Researcher: A tyrosine on a target helix sits amid this site, with binder side chains gathered around it. The target is a glutathione S-transferase from Neoptera, and the binder is an 83-residue minibinder.

Target sequence: MAPSYKLTYCPVKALGEPIRFLLSYGEKDFEDYRFQEGDWPNLKPSMPFGKTPVLEIDGKQTHQSVAISRYLGKQFGLSGKDDWENLEIDMIVDTISDFRAAIANYHYDADENSKQKKWDPLKKETIPYYTKKFDEVVKANGGYLAAGKLTWADFYFVAILDYLNHMAKEDLVANQPNLKALREKVLGLPAIKAWVAKRPPTDL

Starting binder: GREELKRALRRARRYLMLPAEGTYEQIQSAARYVAELLLEAAREDPKAAEAFEAISAIIEEGVSPNNDDELWALISDYLEHLE

Computed backbone of the complex, before any changes:
């Protein structure tokens, strides 16, 4: 019997989208439960750490978008061939998470003076540093983020890219040809193309 | 104005809902801005004064997992009042 899948998340792409990409690639049906803001008080107490995304697999709750993505990657043949290749995947996804956190630190700052001070370092130092480094990694790895082949790292990065662009207020891969090509490669996969065509449109 | 207060309330509520990306420090900052606007609105709306006092008490404690449901409820109640 195939496992049942139910994703509980906000009505956005953001950190839920890597899970949706991976389930789509694995050709798994899943319930894409996009809760409304009014539902959150009733849902939050049942979430393991009061946060989403939560993926139920045969009724068992899992959480943490990276951990879930690693698990689904293994289930669908998107892991490394050995411990070293899996270290390469984990290294780059952890670094992508560092980049996301840096952008989020600007975006979610509600103090206008503090936020304004973060803008120039983000735009002039942080973004160029990480995007160039990631582009070089993709070039060195034959067009992929790790292991010289398609892995769940590629799905994770491409799936959150709209969220990163939204927070950073720019197209982060516009001037990074290897990252651009990777984005098109993942979005061009038949299962991903089908998912993107039918998913609800959201800004992030 | 009323429109800016609505936007600030909605932002603070969204931060409370989005996991991992909004730290409690950032939620605290959003709540402080809401409190500033509520204090201004309190000149003409007693309900804004009540919301200001309750939200300010949470800000003084520090927003955390122990009180973020209460903050959510206060924000939601005042948004409903405005509709």
């Amino acid at each position: 019997m195939a496992p049942s899948y139910k994703l509980t998340y906000c009505p956005v792409k953001a950190l839920g989208e890597p899970i949706r990409f991976l389930l789509s690639y694995g050709e798994k049906d899943f319930e894409d439960y996009r809760f409304q803001e009014g539902d959150w008080p009733n849902l939050k107490p049942s979430m393991p750490f009061g946060k989403t995304p939560v993926l139920e697999i045969d009724g068992k709750q899992t959480h943490q978008s990276v951990a879930i993505s690693r698990y689904l990657g293994k289930q669908f043949g998107l892991s490394g061939k050995d411990d070293w290749e899996n270290l390469e995947i984990d290294m780059i996804v952890d670094t992508i998470s560092d980049f996301r956190a840096a952008i989020a630190n600007y975006h979610y700052d509600a103090d206008e003076n503090s936020k304004q001070k973060k803008w120039d370092p983000l735009k002039k130092e942080t973004i160029p540093y990480y995007t160039k480094k990631f582009d070089e990694v993709v070039k060195a790895n034959g067009g992929y983020l790790a292991a010289g082949k398609l892995t769940w790292a590629d799905f994770y990065f491409v799936a959150i890219l709209d969220y990163l662009n939204h927070m950073a207020k720019e197209d982060l891969v516009a001037n990074q040809p290897n990252l651009k090509a990777l984005r098109e490669k993942v979005l061009g996969l038949p299962a991903i193309k089908a998912w993107v065509a039918k998913r609800p449109p959201t800004d992030l | 104005g009323r429109e800016e207060l609505k936007r600030a309330l909605r932002r603070a509520r969204r931060y409370l809902m989005l996991p991992a990306e909004g730290t409690y420090e950032q939620i605290q900052s959003a709540a402080r801005y809401v409190a500033e606007l509520l204090l201004e609105a309190a000149r003409e709306d007693p309900k804004a004064a009540e919301a200001f006092e309750a939200i300010s008490a949470i800000i003084e404690e520090g927003v955390s997992p122990n009180n973020d449901d209460e903050l959510w409820a206060l924000i939601s109640d005042y948004l409903e009042h405005l509709e």

Modeller: Every structure and binding effect here is computed rather than measured. Each mutant is compared with the template, the best design so far.

Researcher: Binder Met17, in helix 1, lies against target Cys10, Phe35, Glu37 and Trp40. What does Met17→Lys do?

Modeller: Predicted affinity falls, and the mutant cannot be placed reliably. A charged amine probably suits this partly aromatic patch less well than methionine does.

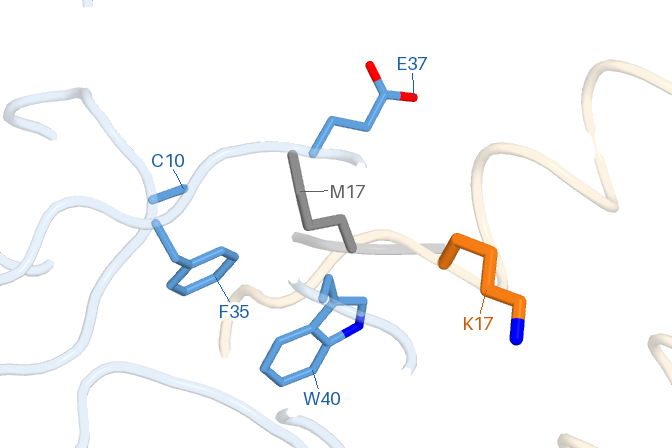
Met17→Lys, with the old side chain gray, the new one orange, and target Cys10, Phe35, Glu37 and Trp40 blue. Dashes in these pictures mark polar contacts in a single prediction; only those that persist from model to model count as bonds in the text.

Researcher: Binder loop residue Glu21 touches target Leu15, Tyr108 and Tyr163 and forms a salt bridge with Arg100. What about Glu21→Pro?

Modeller: Predicted affinity is far lower, with no dependable binding geometry. Proline removes the carboxylate and restricts the backbone, and either could unsettle the loop.

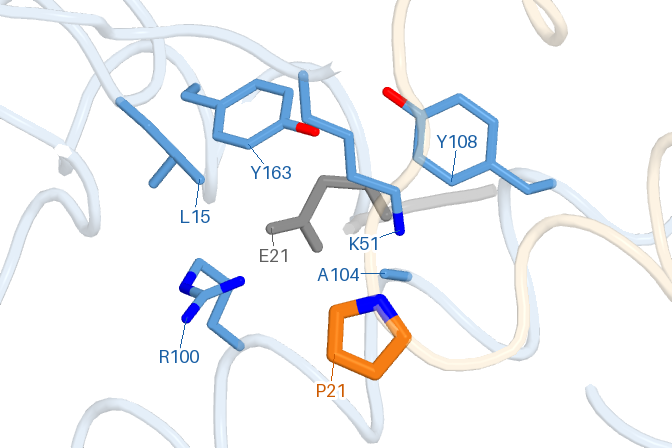
Glu21→Pro laid onto the earlier design's pose, near target Leu15, Arg100, Tyr108 and Tyr163.

Researcher: And Tyr33→Val, in binder helix 2, where the tyrosine has no steady target contact?

Modeller: Predicted affinity rises sharply, and this becomes the template. Val33 rests against target Ala110, while binder Met17 loses target Cys10. The smaller nonpolar side chain may let the helix sit closer.

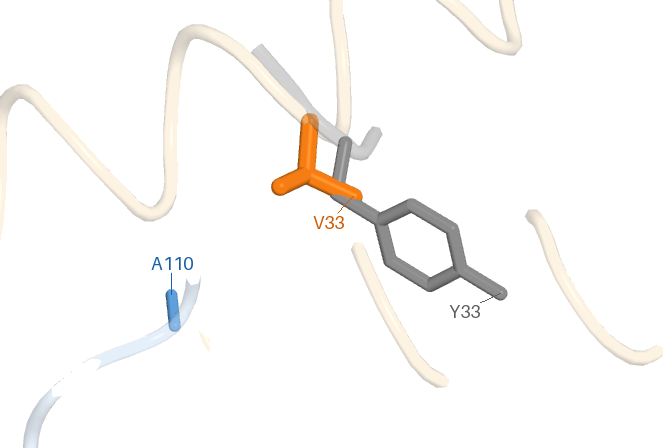
Tyr33→Val beside target Ala110.

Researcher: Arg11 in binder helix 1 also leans on target Ala110. How does Arg11→Tyr fare?

Modeller: Predicted affinity falls steeply, and the binder's placement becomes uncertain. A rigid ring may not fit where flexible arginine does, and it gives up a positive charge near target Glu112.

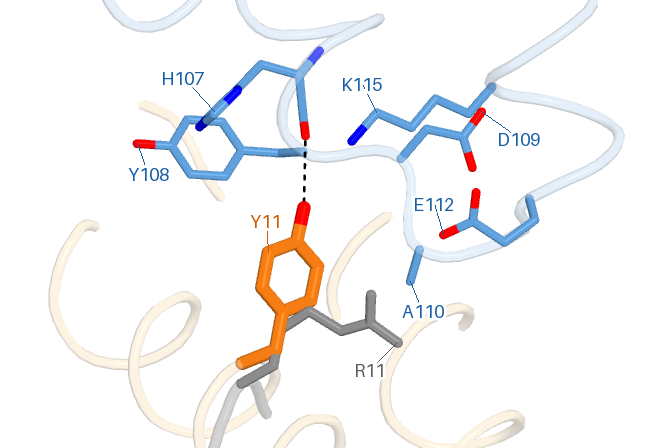
Arg11→Tyr with target His107, Ala110, Glu112 and Lys115.

Researcher: On the same helix, Arg13 lies against target Glu37 in a salt bridge. What follows from Arg13→Lys?

Modeller: Predicted affinity is about the same, so the template stays. Lysine keeps both the packing and the bridge, suggesting that either positive side chain serves.

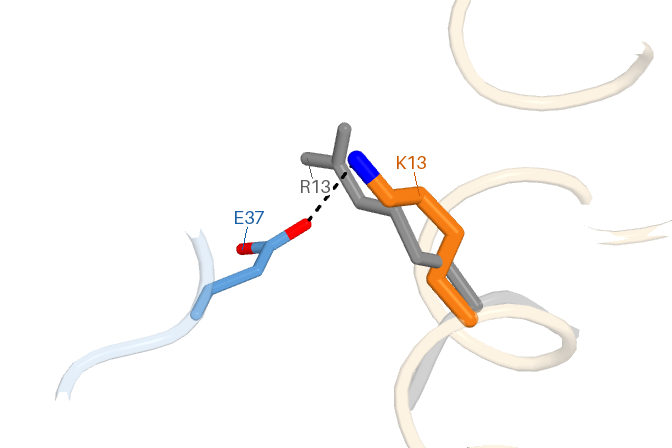
Arg13→Lys beside target Glu37.

Researcher: Take Tyr15→Asp, Glu25→Asp and Leu37→Lys together. Tyr15, in binder helix 1, rests on target Tyr108 and hydrogen-bonds to its backbone. The other two, in helix 2, lack lasting target contacts.

Modeller: Predicted affinity is much lower. Asp15 only grazes Tyr108, and the other two still make no stable contact. Binder Arg11 gains a hydrogen bond to the target's His107 backbone but nears the like-charged Lys115, and binder Arg13 loses its packing against Glu37. Losing the tyrosine plausibly matters, but this mutant cannot apportion blame.

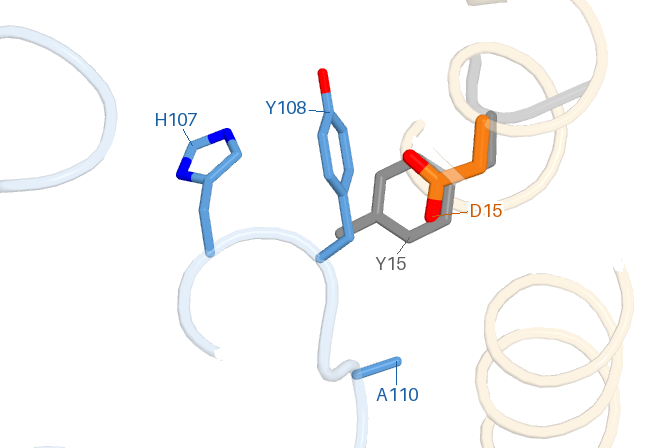
Tyr15→Asp with target His107, Tyr108 and Ala110.

Researcher: Suppose Tyr15→Asp comes with Leu18→Met and Glu70→Arg instead. Binder loop residue Leu18 meets target Tyr108, as Tyr15 does, while Glu70 in helix 4 has no regular target partner.

Modeller: That lowers predicted affinity. Asp15 again scarcely reaches Tyr108, Met18 only brushes target residues including Cys10 and Tyr108, and Arg70 finds no partner. Binder Arg11 again bonds to the His107 backbone. Weaker packing around Tyr108 is a possible cause, though the substitutions are not separated.

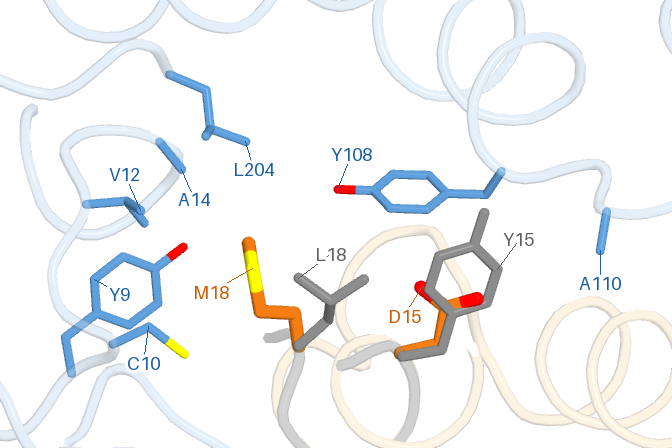
Leu18→Met and Tyr15→Asp near target Tyr9, Cys10, Ala14, Tyr108 and Leu204.

Researcher: Ala20 in the binder loop just skims target Leu15 and Thr52. What happens with Ala20→Leu?

Modeller: Predicted affinity hardly moves, and alanine stays. Leucine does reach target Tyr9 and Tyr163, so the contacts alone don't explain the result.

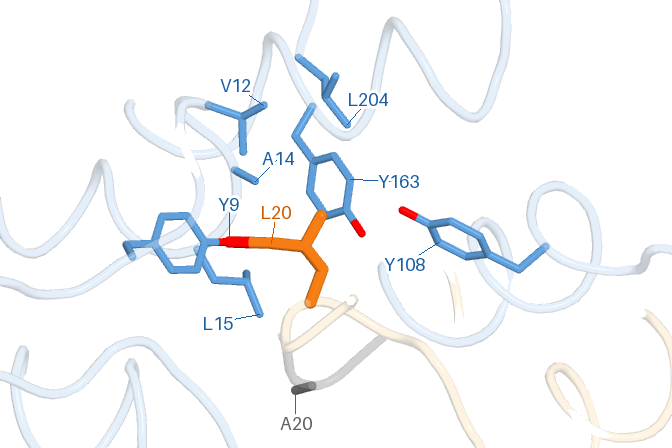
Ala20→Leu among target Tyr9, Leu15 and Tyr163.

Researcher: Trp72, in binder helix 4, covers target Glu37, Trp40 and Pro41. And Trp72→Val?

Modeller: There is a large fall in predicted affinity, and no trustworthy pose emerges. Valine is probably too small to replace the broad indole surface.

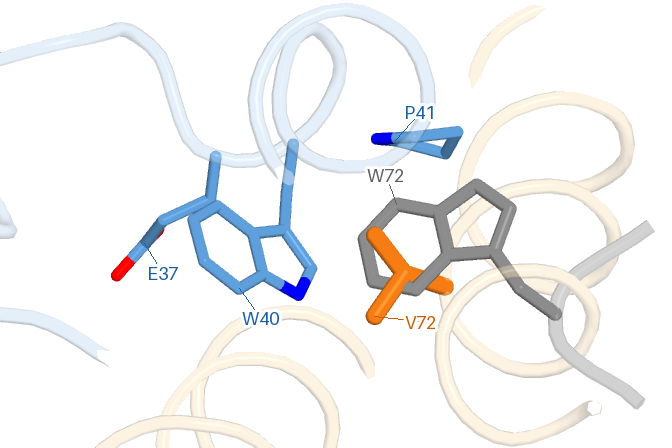
Trp72→Val facing target Glu37, Trp40 and Pro41.

Researcher: Asp68 on that helix forms a salt bridge with target Lys44. What does Asp68→Ile give?

Modeller: Lower predicted affinity. Isoleucine makes only glancing contact with Lys44, and the lost charge pair is the likely cost.

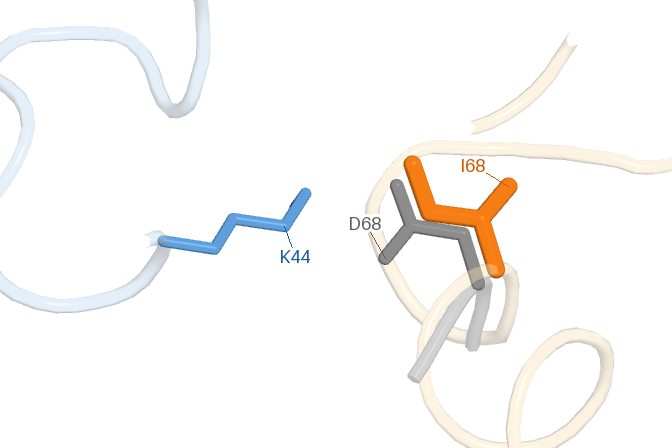
Asp68→Ile beside target Lys44.

Researcher: Back in the binder loop, Gly22 lightly touches target Lys51. How about Gly22→Val?

Modeller: Predicted affinity is far higher, making this the template. Val22 settles against target Tyr108. Binder Pro19 now meets target Trp40, binder Ala20 meets target Lys51, and binder Glu21 trades its packing and salt bridge with Arg100 for a hydrogen bond to target Tyr9. Valine seems to add nonpolar contact and reseat the loop.

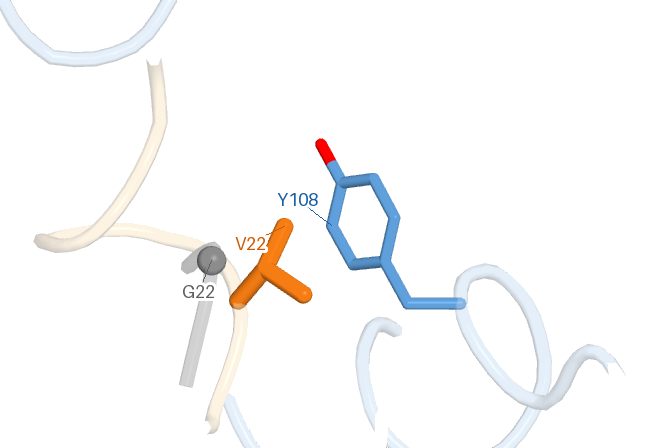
Gly22→Val beside target Tyr108.

Researcher: What of Arg14→Met in binder helix 1, where arginine only brushes target Glu37?

Modeller: It leaves predicted affinity essentially unchanged and is not kept. Methionine is just as marginal against Glu37, so this position probably contributes little.

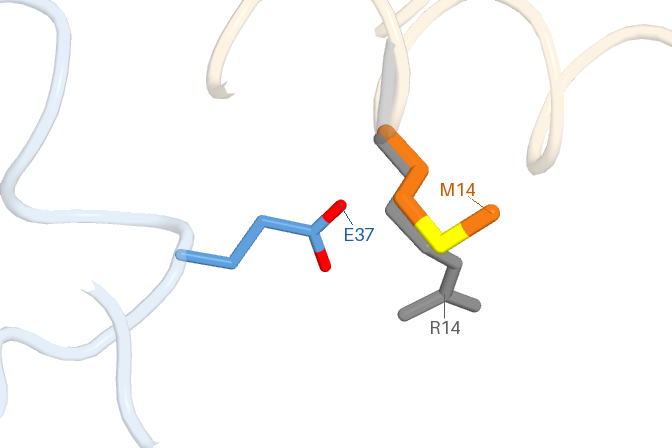
Arg14→Met near target Glu37.

Researcher: Ser29, in binder helix 2, hydrogen-bonds to the backbone of target Asp111. Does Ser29→Thr matter?

Modeller: Predicted affinity rises, and Thr29 joins the template. Packing against target Ala110 and Asp111 replaces the hydrogen bond, so the added methyl group may fit this target loop more snugly.

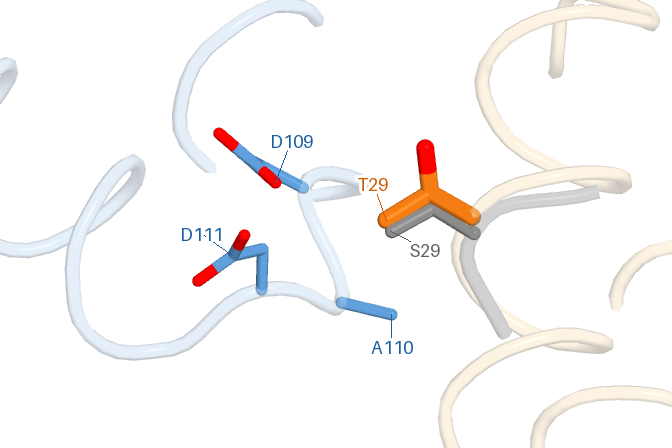
Ser29→Thr with target Asp109, Ala110 and Asp111.

Researcher: Gln26 on the same helix lies against target Tyr108. What is the effect of Gln26→Ile?

Modeller: Predicted affinity is lower, although isoleucine still contacts Tyr108. Binder Glu21 regains the Arg100 bridge and meets target Ala104 but loses its Tyr9 bond, and binder Pro19 leaves target Lys51. The branched side chain may be displacing the neighbouring loop.

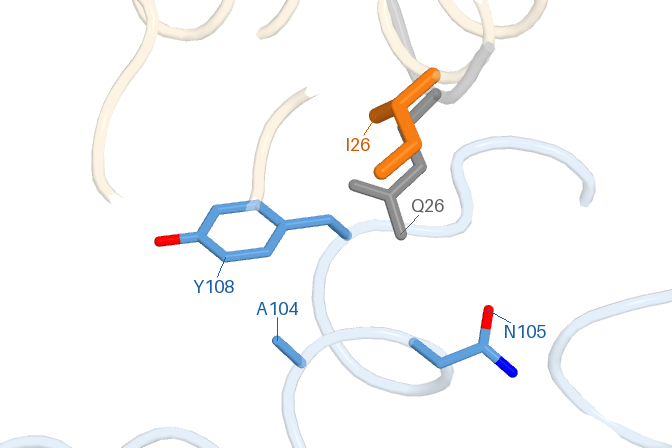
Gln26→Ile with target Ala104, Asn105 and Tyr108.

Researcher: And Tyr15→Asp alone? The binder's tyrosine still rests on target Tyr108 and bonds to its backbone.

Modeller: Predicted affinity falls. Asp15 hardly contacts Tyr108, and binder Arg11 again bonds to the His107 backbone while approaching Lys115. This isolates a cost for the substitution, probably because short aspartate replaces neither the ring nor its hydrogen bond.

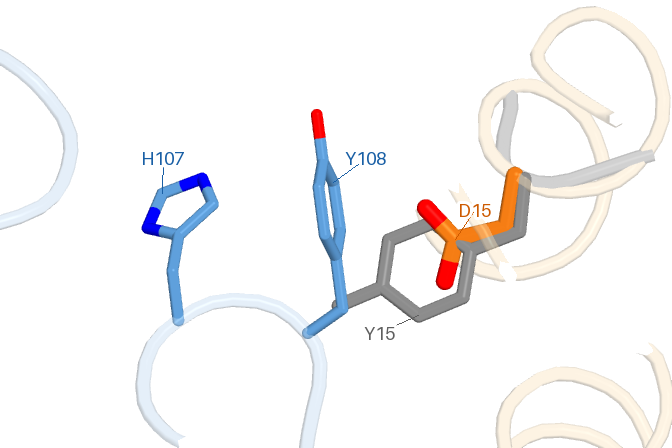
Tyr15→Asp beside target His107 and Tyr108.

Researcher: Consider Leu18→Met, Ala20→Gly and Glu21→Asp in the binder loop. Leu18 now skims target Cys10 and Tyr108, and Ala20 rests on Lys51. Glu21 bonds to target Tyr9 and touches Leu15, Tyr108 and Tyr163.

Modeller: Predicted affinity is higher, and all three are kept. Met18 sits against Cys10, while Gly20 only grazes Leu15, Lys51 and Thr52. Asp21 hydrogen-bonds to both Tyr9 and Tyr163 and still touches Leu15. The backbone of binder Pro65 also gains a hydrogen bond to target Lys44. A shorter acid on a more flexible loop may suit the tyrosine hydroxyls, but no single substitution can be credited.

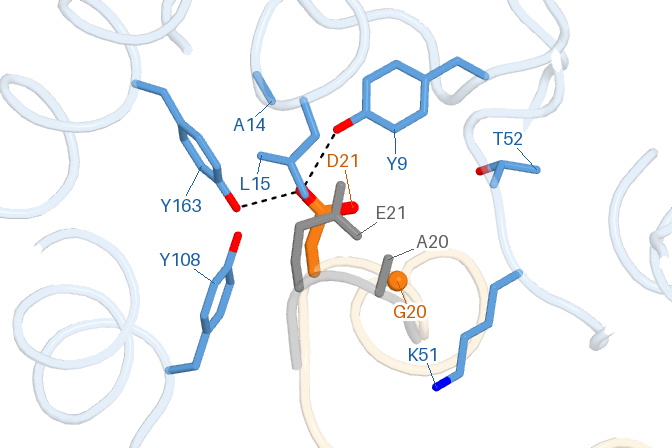
Glu21→Asp and Ala20→Gly among target Tyr9, Leu15, Lys51, Thr52 and Tyr163.

Researcher: Which design ranks highest overall?

Modeller: That one, carrying Leu18→Met, Ala20→Gly, Glu21→Asp, Gly22→Val, Ser29→Thr and Tyr33→Val. Its predicted affinity is far higher than the starting binder's, and its interface is modelled with confidence.

Final binder: GREELKRALRRARRYLMMPGDVTYEQIQTAARVVAELLLEAAREDPKAAEAFEAISAIIEEGVSPNNDDELWALISDYLEHLE

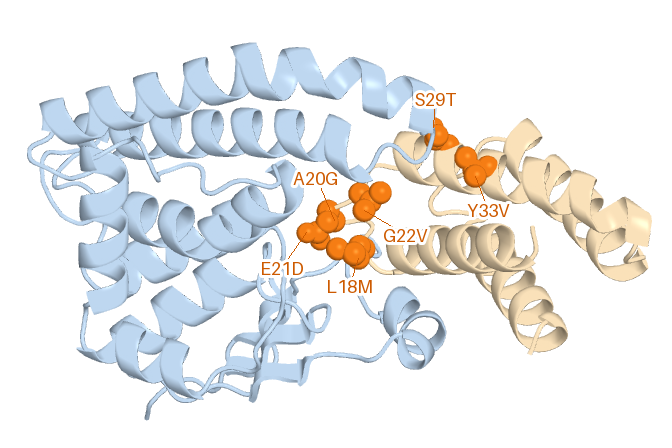
The final complex, with the target pale blue, the binder pale orange and side chains that differ from the start as orange spheres.

Researcher: What does this target want from a binder?

Modeller: The predictions favor compact, branched side chains around target Tyr108 and Ala110: valine at binder positions 22 and 33, which bring the largest gains, and threonine at 29. Binder Arg11, Tyr15 and Gln26 are worth keeping beside them. Around target Trp40, they favor the large nonpolar surfaces of binder Met17 and Trp72.

The preferred polar partners are a positive residue at 13 for target Glu37, aspartate at 68 for target Lys44, and an acid at 21 for target Tyr9 and Tyr163, ranking best as aspartate alongside Met18 and Gly20. Positions 14 and 20 appear more tolerant. The predictions argue against proline at 21, lysine at 17, aspartate at 15, tyrosine at 11 or 33, isoleucine at 26 or 68, and shrinking Trp72 to valine.